Fitting a nanobody to a Nitrosopumilus AsnC/Lrp domain

A lysine at the end of a helix marked the binding site, offering both a positive charge and a long hydrocarbon stem. It belonged to the target, an AsnC/Lrp ligand binding domain-containing transcription regulator from Nitrosopumilus. All structures and outcomes here came from a computational model and remain unverified by experiment.

Target sequence: MGVSYLLLTCAIHKNTEVANTIRKLSGVREAVPVHGAYDCIVKVEKSTPDDAIQFILSSIRPLDDIRNIITLHDAPPLIMKQNV

Starting nanobody: QVQLVESGGGLVQAGGSLRLSCAVSGRTFSIKALGWFRQAPGKEREFVAGISWSGGTLYVADSAKGRFTISRDNAKNSVYLQMDSLKPEDTALYYCAAGRRMTASGMLEPEGYDYWGQGTQVTVSS

The predicted pose of the binder on its target:
Amino acid sequence: MGVSYLLLTCAIHKNTEVANTIRKLSGVREAVPVHGAYDCIVKVEKSTPDDAIQFILSSIRPLDDIRNIITLHDAPPLIMKQNV
Amino acid sequence: QVQLVESGGGLVQAGGSLRLSCAVSGRTFSIKALGWFRQAPGKEREFVAGISWSGGTLYVADSAKGRFTISRDNAKNSVYLQMDSLKPEDTALYYCAAGRRMTASGMLEPEGYDYWGQGTQVTVSS
């Protein structure tokens, strides 16, 4: 399982409603309305980055009241286990 | 014009299962989403589960997660709600609804849907 984070901008005054609905989507782990440069932060859990991209394109992108989506995939963990 | 016909309701014991069907006809090219709603006597209609017309997007109310599964058969223009582990509080008239737009602000609300079926009764006895 991999994790991706989405930074959404939404229709004006809609960030709480968008977050509530996004939270109901299969594969969404968290959706939090926020203030600032973005309106909602979404945590998506999928088996691969390609699965996350397909989920975003099929399930998030088509929603009419979402303006922009920035997708961030988790970075590989730093190698902490031995002398490499 | 879009027409929706629900079927599959009935009487079932607690812990049992039912499969609801919603047959969709008419101008189906205009539809973006289908949802299942339910209404118990004296209560407002409440969202249960929904699916995009394309079939790629599933969304489910917390009360239904893990128990209810929504699916679509593109060939038959039908949407199904598989209801497992039924409880007496699931007793309600179940409606299929279709929307011409798919908005995050409207997907969980009756106002987000343009066409409605007549409903099929589900009764869960203890």

Residues were numbered sequentially along each chain, without an antibody numbering scheme. That lysine, target K24, formed a salt bridge with binder D62 and a backbone hydrogen bond with binder V60. The binder's CDR2 loop ran past target K24 to S26, S58 and S59, while CDR3 covered the helix around target T21 and the loop from L63 to D65. Each variant was made from the best design so far, the incumbent.

The first change was G56Y in CDR2. Predicted target engagement improved over the starting design. The glycine backbone had hydrogen-bonded to target S59, whereas the tyrosine packed against target S58. The added surface probably outweighed the lost bond, and Y56 was carried forward.

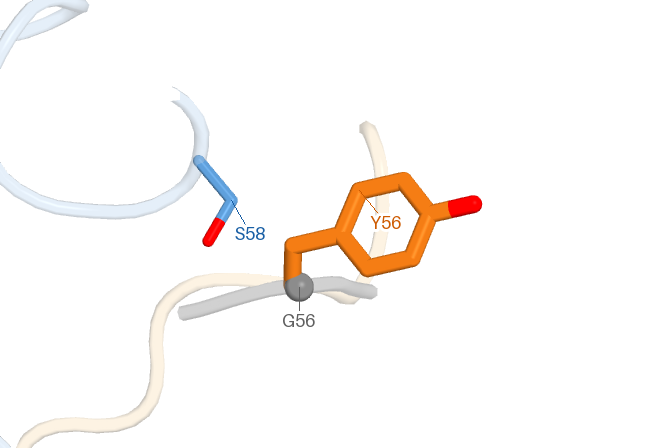
G56Y beside target S58, with the old side chain gray, the new one orange and target residues blue. Each close-up shows one of several predicted models, with close polar atoms joined by dashes; only those that persist from model to model count as bonds in the text.

With L58W and Y59D in CDR2 and L108Q in CDR3, the binder was predicted to grip far worse. L58 had paired its backbone with target S26, Y59 had rested on target K24 and L25, and L108 on target T21 and K24. No reliable pose emerged. Two packing residues had become polar, a plausible cost, but the changes could not be separated.

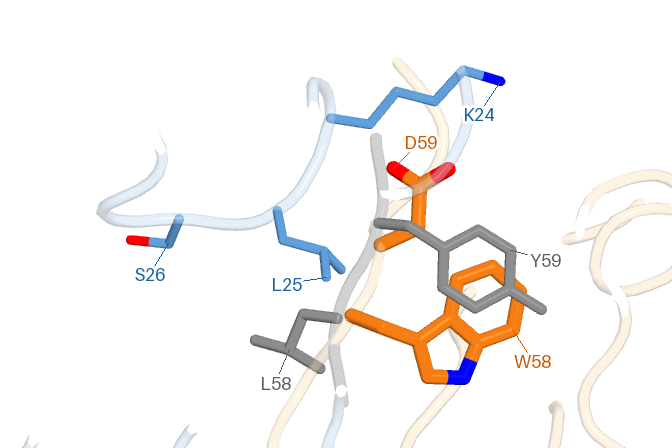
L58W and Y59D with target K24, L25 and S26.

The variant combining L58Y, M107L and L108N was expected to bind far worse, and its placement was uncertain. Binder M107 had packed against target T21 and L63, so reshaping it while making its neighbor polar may have disrupted the cover over T21.

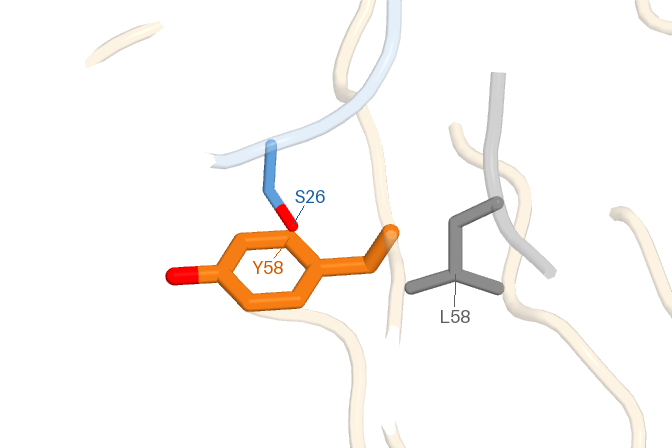
L58Y with target S26.

Next came Y56N, M102L and T103R. According to the prediction, this variant bound better and became the incumbent. N56 kept the contact with target S58 and restored the backbone hydrogen bond to S59. In CDR3, L102 retained methionine's contact with target L63 and backbone pairing with D64, and also reached P62. R103 lay against target D65 as threonine had, without a salt bridge. Binder T57 shifted its hydrogen bond from the backbone of target S58 to that of S59. No single change could claim the gain.

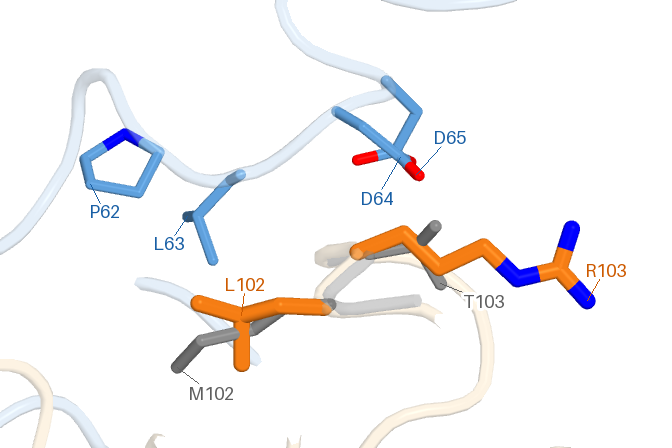
M102L and T103R with target P62, L63, D64 and D65.

Y59R alone sharply reduced predicted engagement, leaving no dependable pose. The tyrosine had packed on target L25. Arginine probably suited that nonpolar spot poorly, especially with the positive target K24 next door.

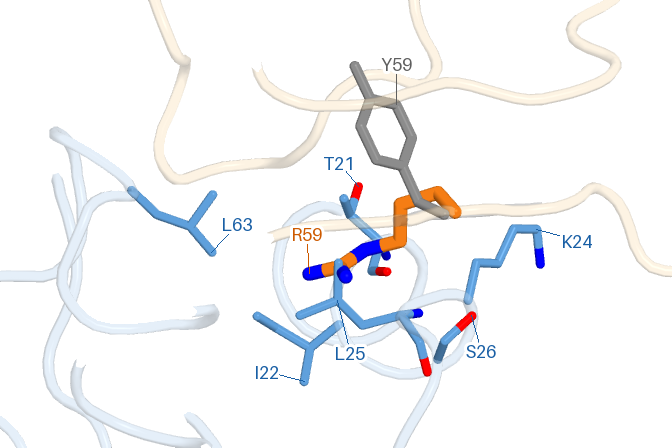
Y59R laid onto the earlier design's pose, with target T21, K24, L25 and L63.

With L58V, L102W and R103Y, the modelled grip was far weaker and the complex unresolved. Tryptophan may have been too large for leucine's place against target P62 and L63, although the changes beside target S26 and D65 could also have been responsible.

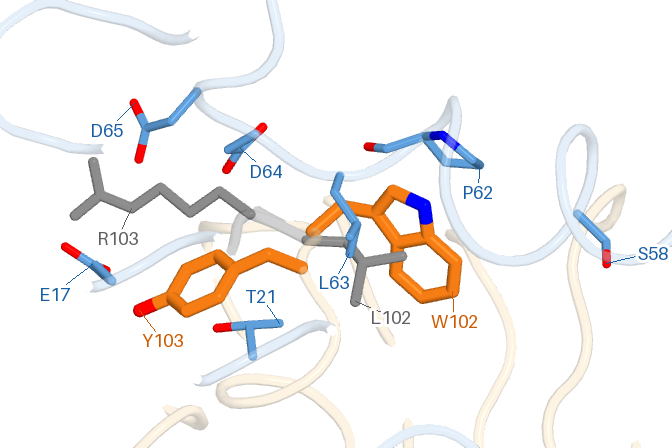
L102W and R103Y with target P62, L63, D64 and D65.

The T57N, Y59W and M107S variant was expected to bind far worse. N57 kept the hydrogen bond to target S59, and W59 spread from target L25 onto T21, K24 and L63. However, S107 scarcely reached target T21 and no longer touched L63, while binder V60 lost its backbone bond to target K24. A broader contact at one position apparently did not repay losses elsewhere.

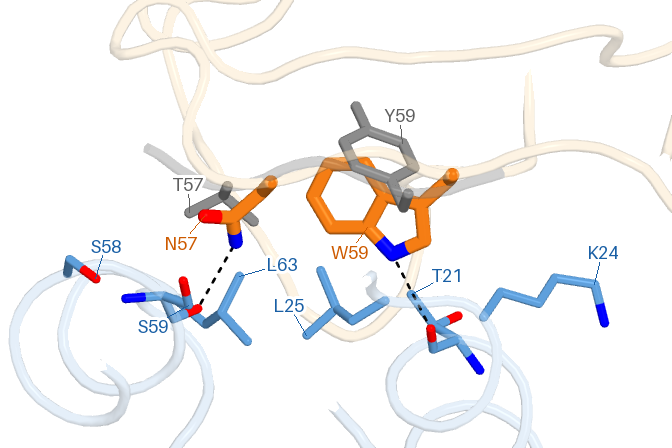
T57N and Y59W with target T21, K24, L25, S59 and L63.

According to the prediction, A104K in CDR3 bound far worse, with no credible pose. The alanine had nestled against target V18 and T21, its backbone hydrogen-bonded to T21 and D65. Such a close approach probably left no room for lysine, despite the acidic residues nearby.

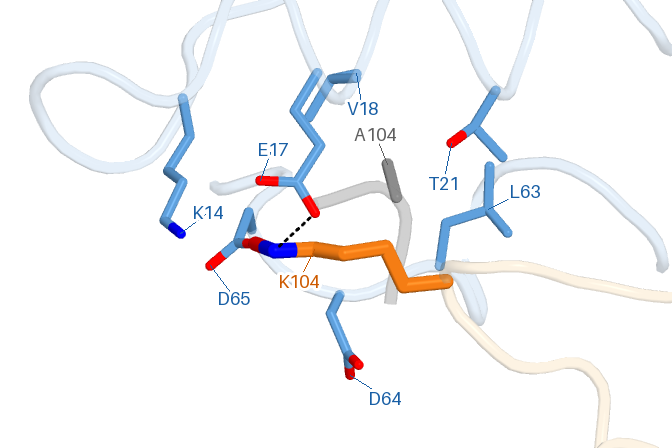
A104K with target V18, T21, D64 and D65.

Together, N56A, L102I and R103I greatly reduced predicted engagement, and the binder found no clear position. Alanine offered little to pack on target S58. The isoleucines, which branch close to the backbone, may have hindered the pairing of CDR3 with target D64.

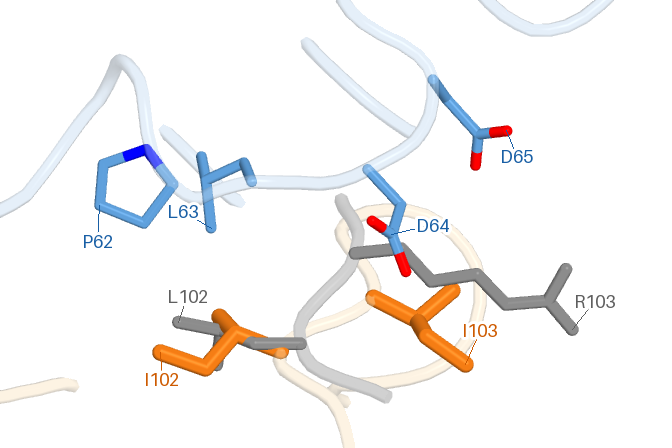
L102I and R103I with target P62, L63, D64 and D65.

With A33L in CDR1, N56I and R103S, the binder was predicted to grip far worse, without a settled pose. A33 had made no consistent target contact, while N56 had met target S58 and S59, and R103 had met D65. These contacts did not reveal the cause.

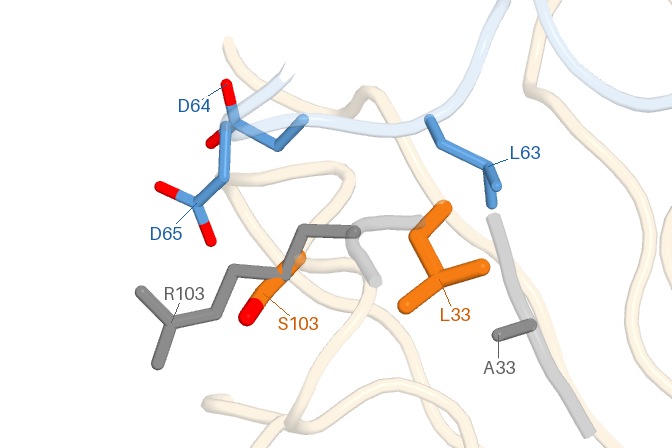
R103S and A33L with target L63, D64 and D65.

The T57L variant was expected to bind worse. Leucine added packing on target L25 and L63 but could not replace the threonine hydroxyl's bond to the backbone of target S59. Binder N56 also lost its bond to S59. Here, hydrogen bonding seemed worth more than extra nonpolar surface.

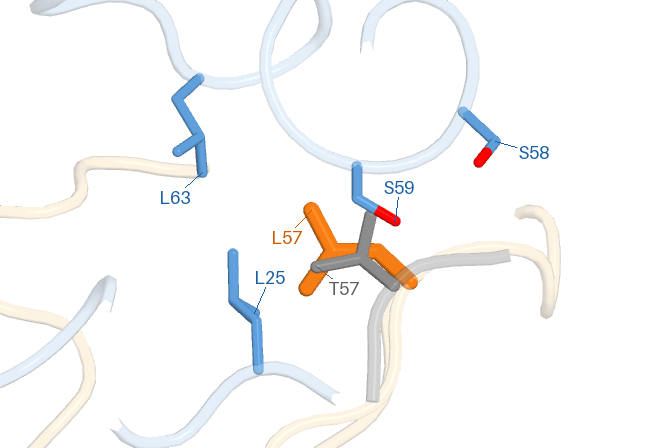
T57L with target L25, S59 and L63.

According to the prediction, the variant carrying Y59T, A104T and S105H bound far worse, and no pose could be trusted. It removed the ring over target L25, enlarged the residue against target V18, and replaced a serine whose side chain and backbone both bonded to target D65. Any of these might have sufficed.

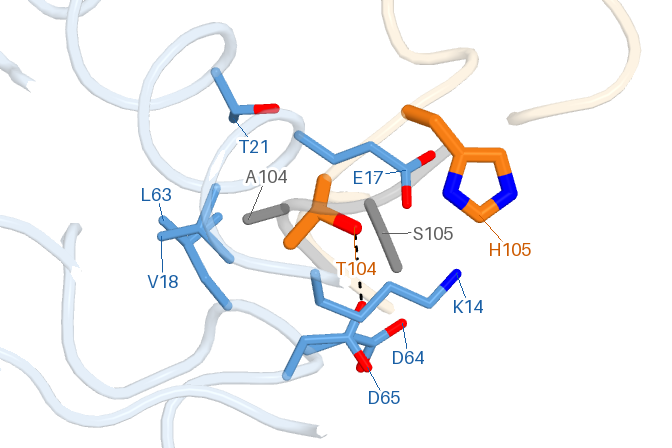
A104T and S105H with target V18, T21 and D65.

L108A greatly reduced predicted engagement. Alanine still touched target K24 but no longer reached T21. Binder D62 lost its salt bridge to target K24, and binder A104 shifted toward target L63 and I66, losing its bond to D65. The leucine thus appeared to brace its surroundings as well as cover the helix.

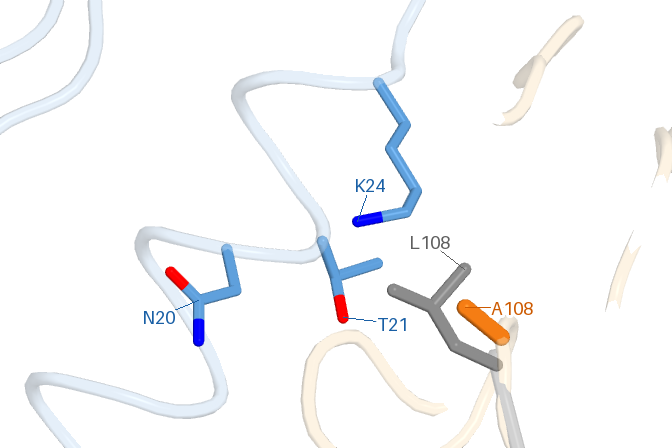
L108A with target N20, T21 and K24.

With T57S, Y59F and G106K, the binder was predicted to grip better, and all three changes were kept. S57 preserved the hydrogen bond to target S59. F59 packed on target T21, K24, L25 and L63, where tyrosine had been resting on L25 alone. Binder A104 gained backbone pairing with target D64, although binder M107 withdrew from target L63. G106 had only grazed target E17, and K106 sat near the like charge of target K14, so it may have been merely tolerated. The phenylalanine was a plausible but unproven source of the gain.

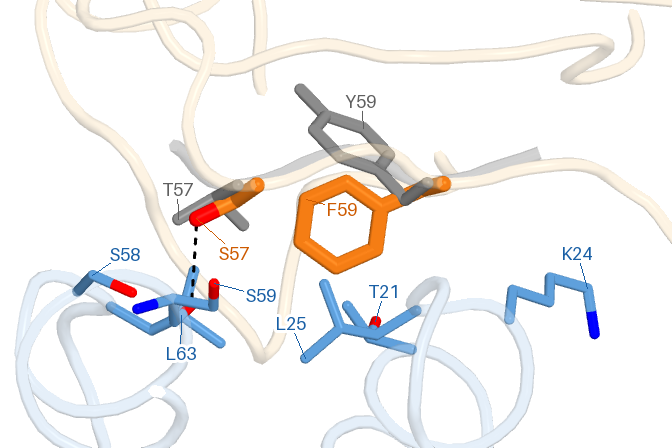
Y59F and T57S with target T21, K24, L25, S59 and L63.

The R103N, A104S and M107W variant was expected to bind far worse and lacked a convincing pose. R103 had by now only brushed target D64 and D65. Likelier explanations were a hydroxyl placed among target V18, L63 and I66, or a bulky ring replacing methionine against target T21.

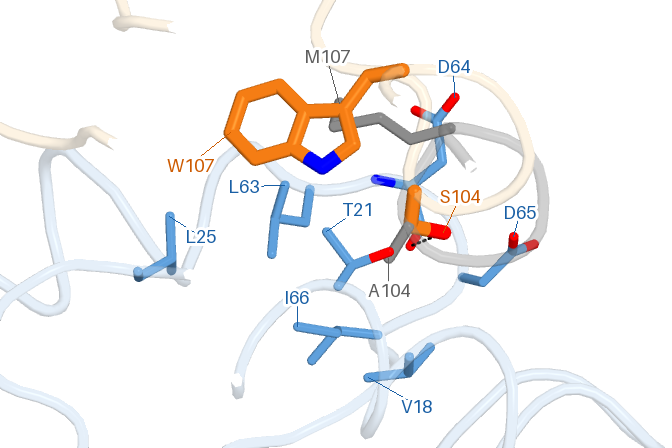
A104S and M107W with target V18, T21, L63 and I66.

According to the prediction, L58Y, L102V and L108Q together bound far worse, with the pose undetermined. The leucines had met target S26, the P62 and L63 pair, and the helix at N20, T21 and K24, respectively. Shorter reach at 102 or polarity at 108 could have mattered, as could the ring at 58.

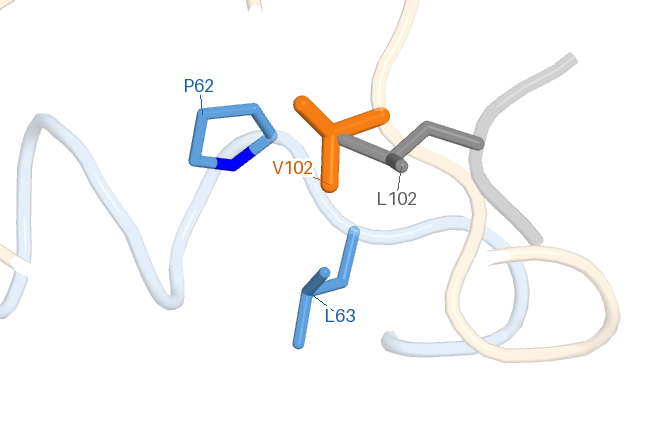
L102V with target P62 and L63.

L108F strongly reduced predicted engagement, giving no reliable complex. Phenylalanine was still nonpolar, but its flat ring probably could not take leucine's place against target N20, T21 and K24. Taken with the alanine result, this suggested a requirement for size and shape.

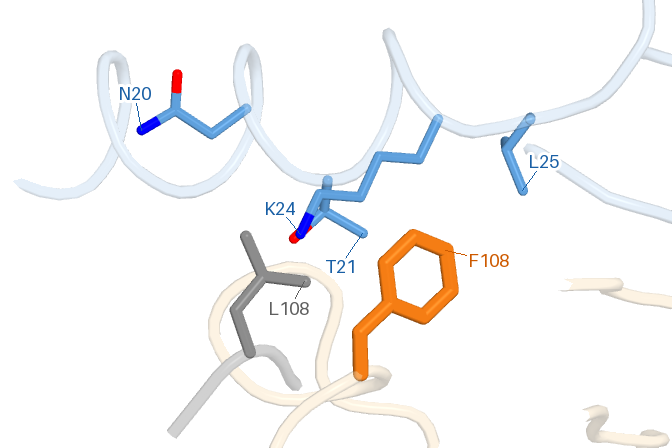
L108F with target N20, T21, K24 and L25.

The best design overall carried G56N, T57S, Y59F, M102L, T103R and G106K. It was predicted to bind far better than the starting nanobody, with a confidently modelled interface.

Final sequence: QVQLVESGGGLVQAGGSLRLSCAVSGRTFSIKALGWFRQAPGKEREFVAGISWSGNSLFVADSAKGRFTISRDNAKNSVYLQMDSLKPEDTALYYCAAGRRLRASKMLEPEGYDYWGQGTQVTVSS

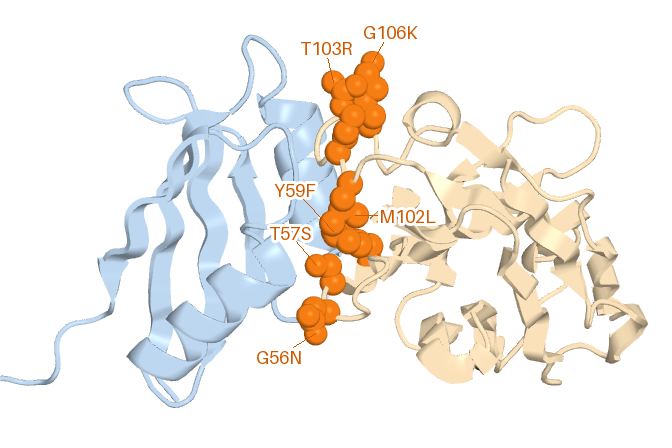
The final complex, with the target pale blue, the binder pale orange and side chains differing from the start as orange spheres.

The predictions favored a binder whose backbone paired with the target, through L58 to target S26, V60 to target K24, and L102 and A104 to target D64. Around these bonds, they favored small polar residues at binder positions 56, 57 and 105, facing target S58, S59 and D65. Nonpolar packing came from phenylalanine at 59 over target L25, leucine at 102 against target P62 and L63, alanine at 104 against target V18, and methionine at 107 and leucine at 108 on the helix. Single changes argued against leucine at 57, arginine at 59, lysine at 104, and either alanine or phenylalanine at 108. Preferences at 58, 102, 103 and 105 to 107 were less certain, because those positions changed only in combination.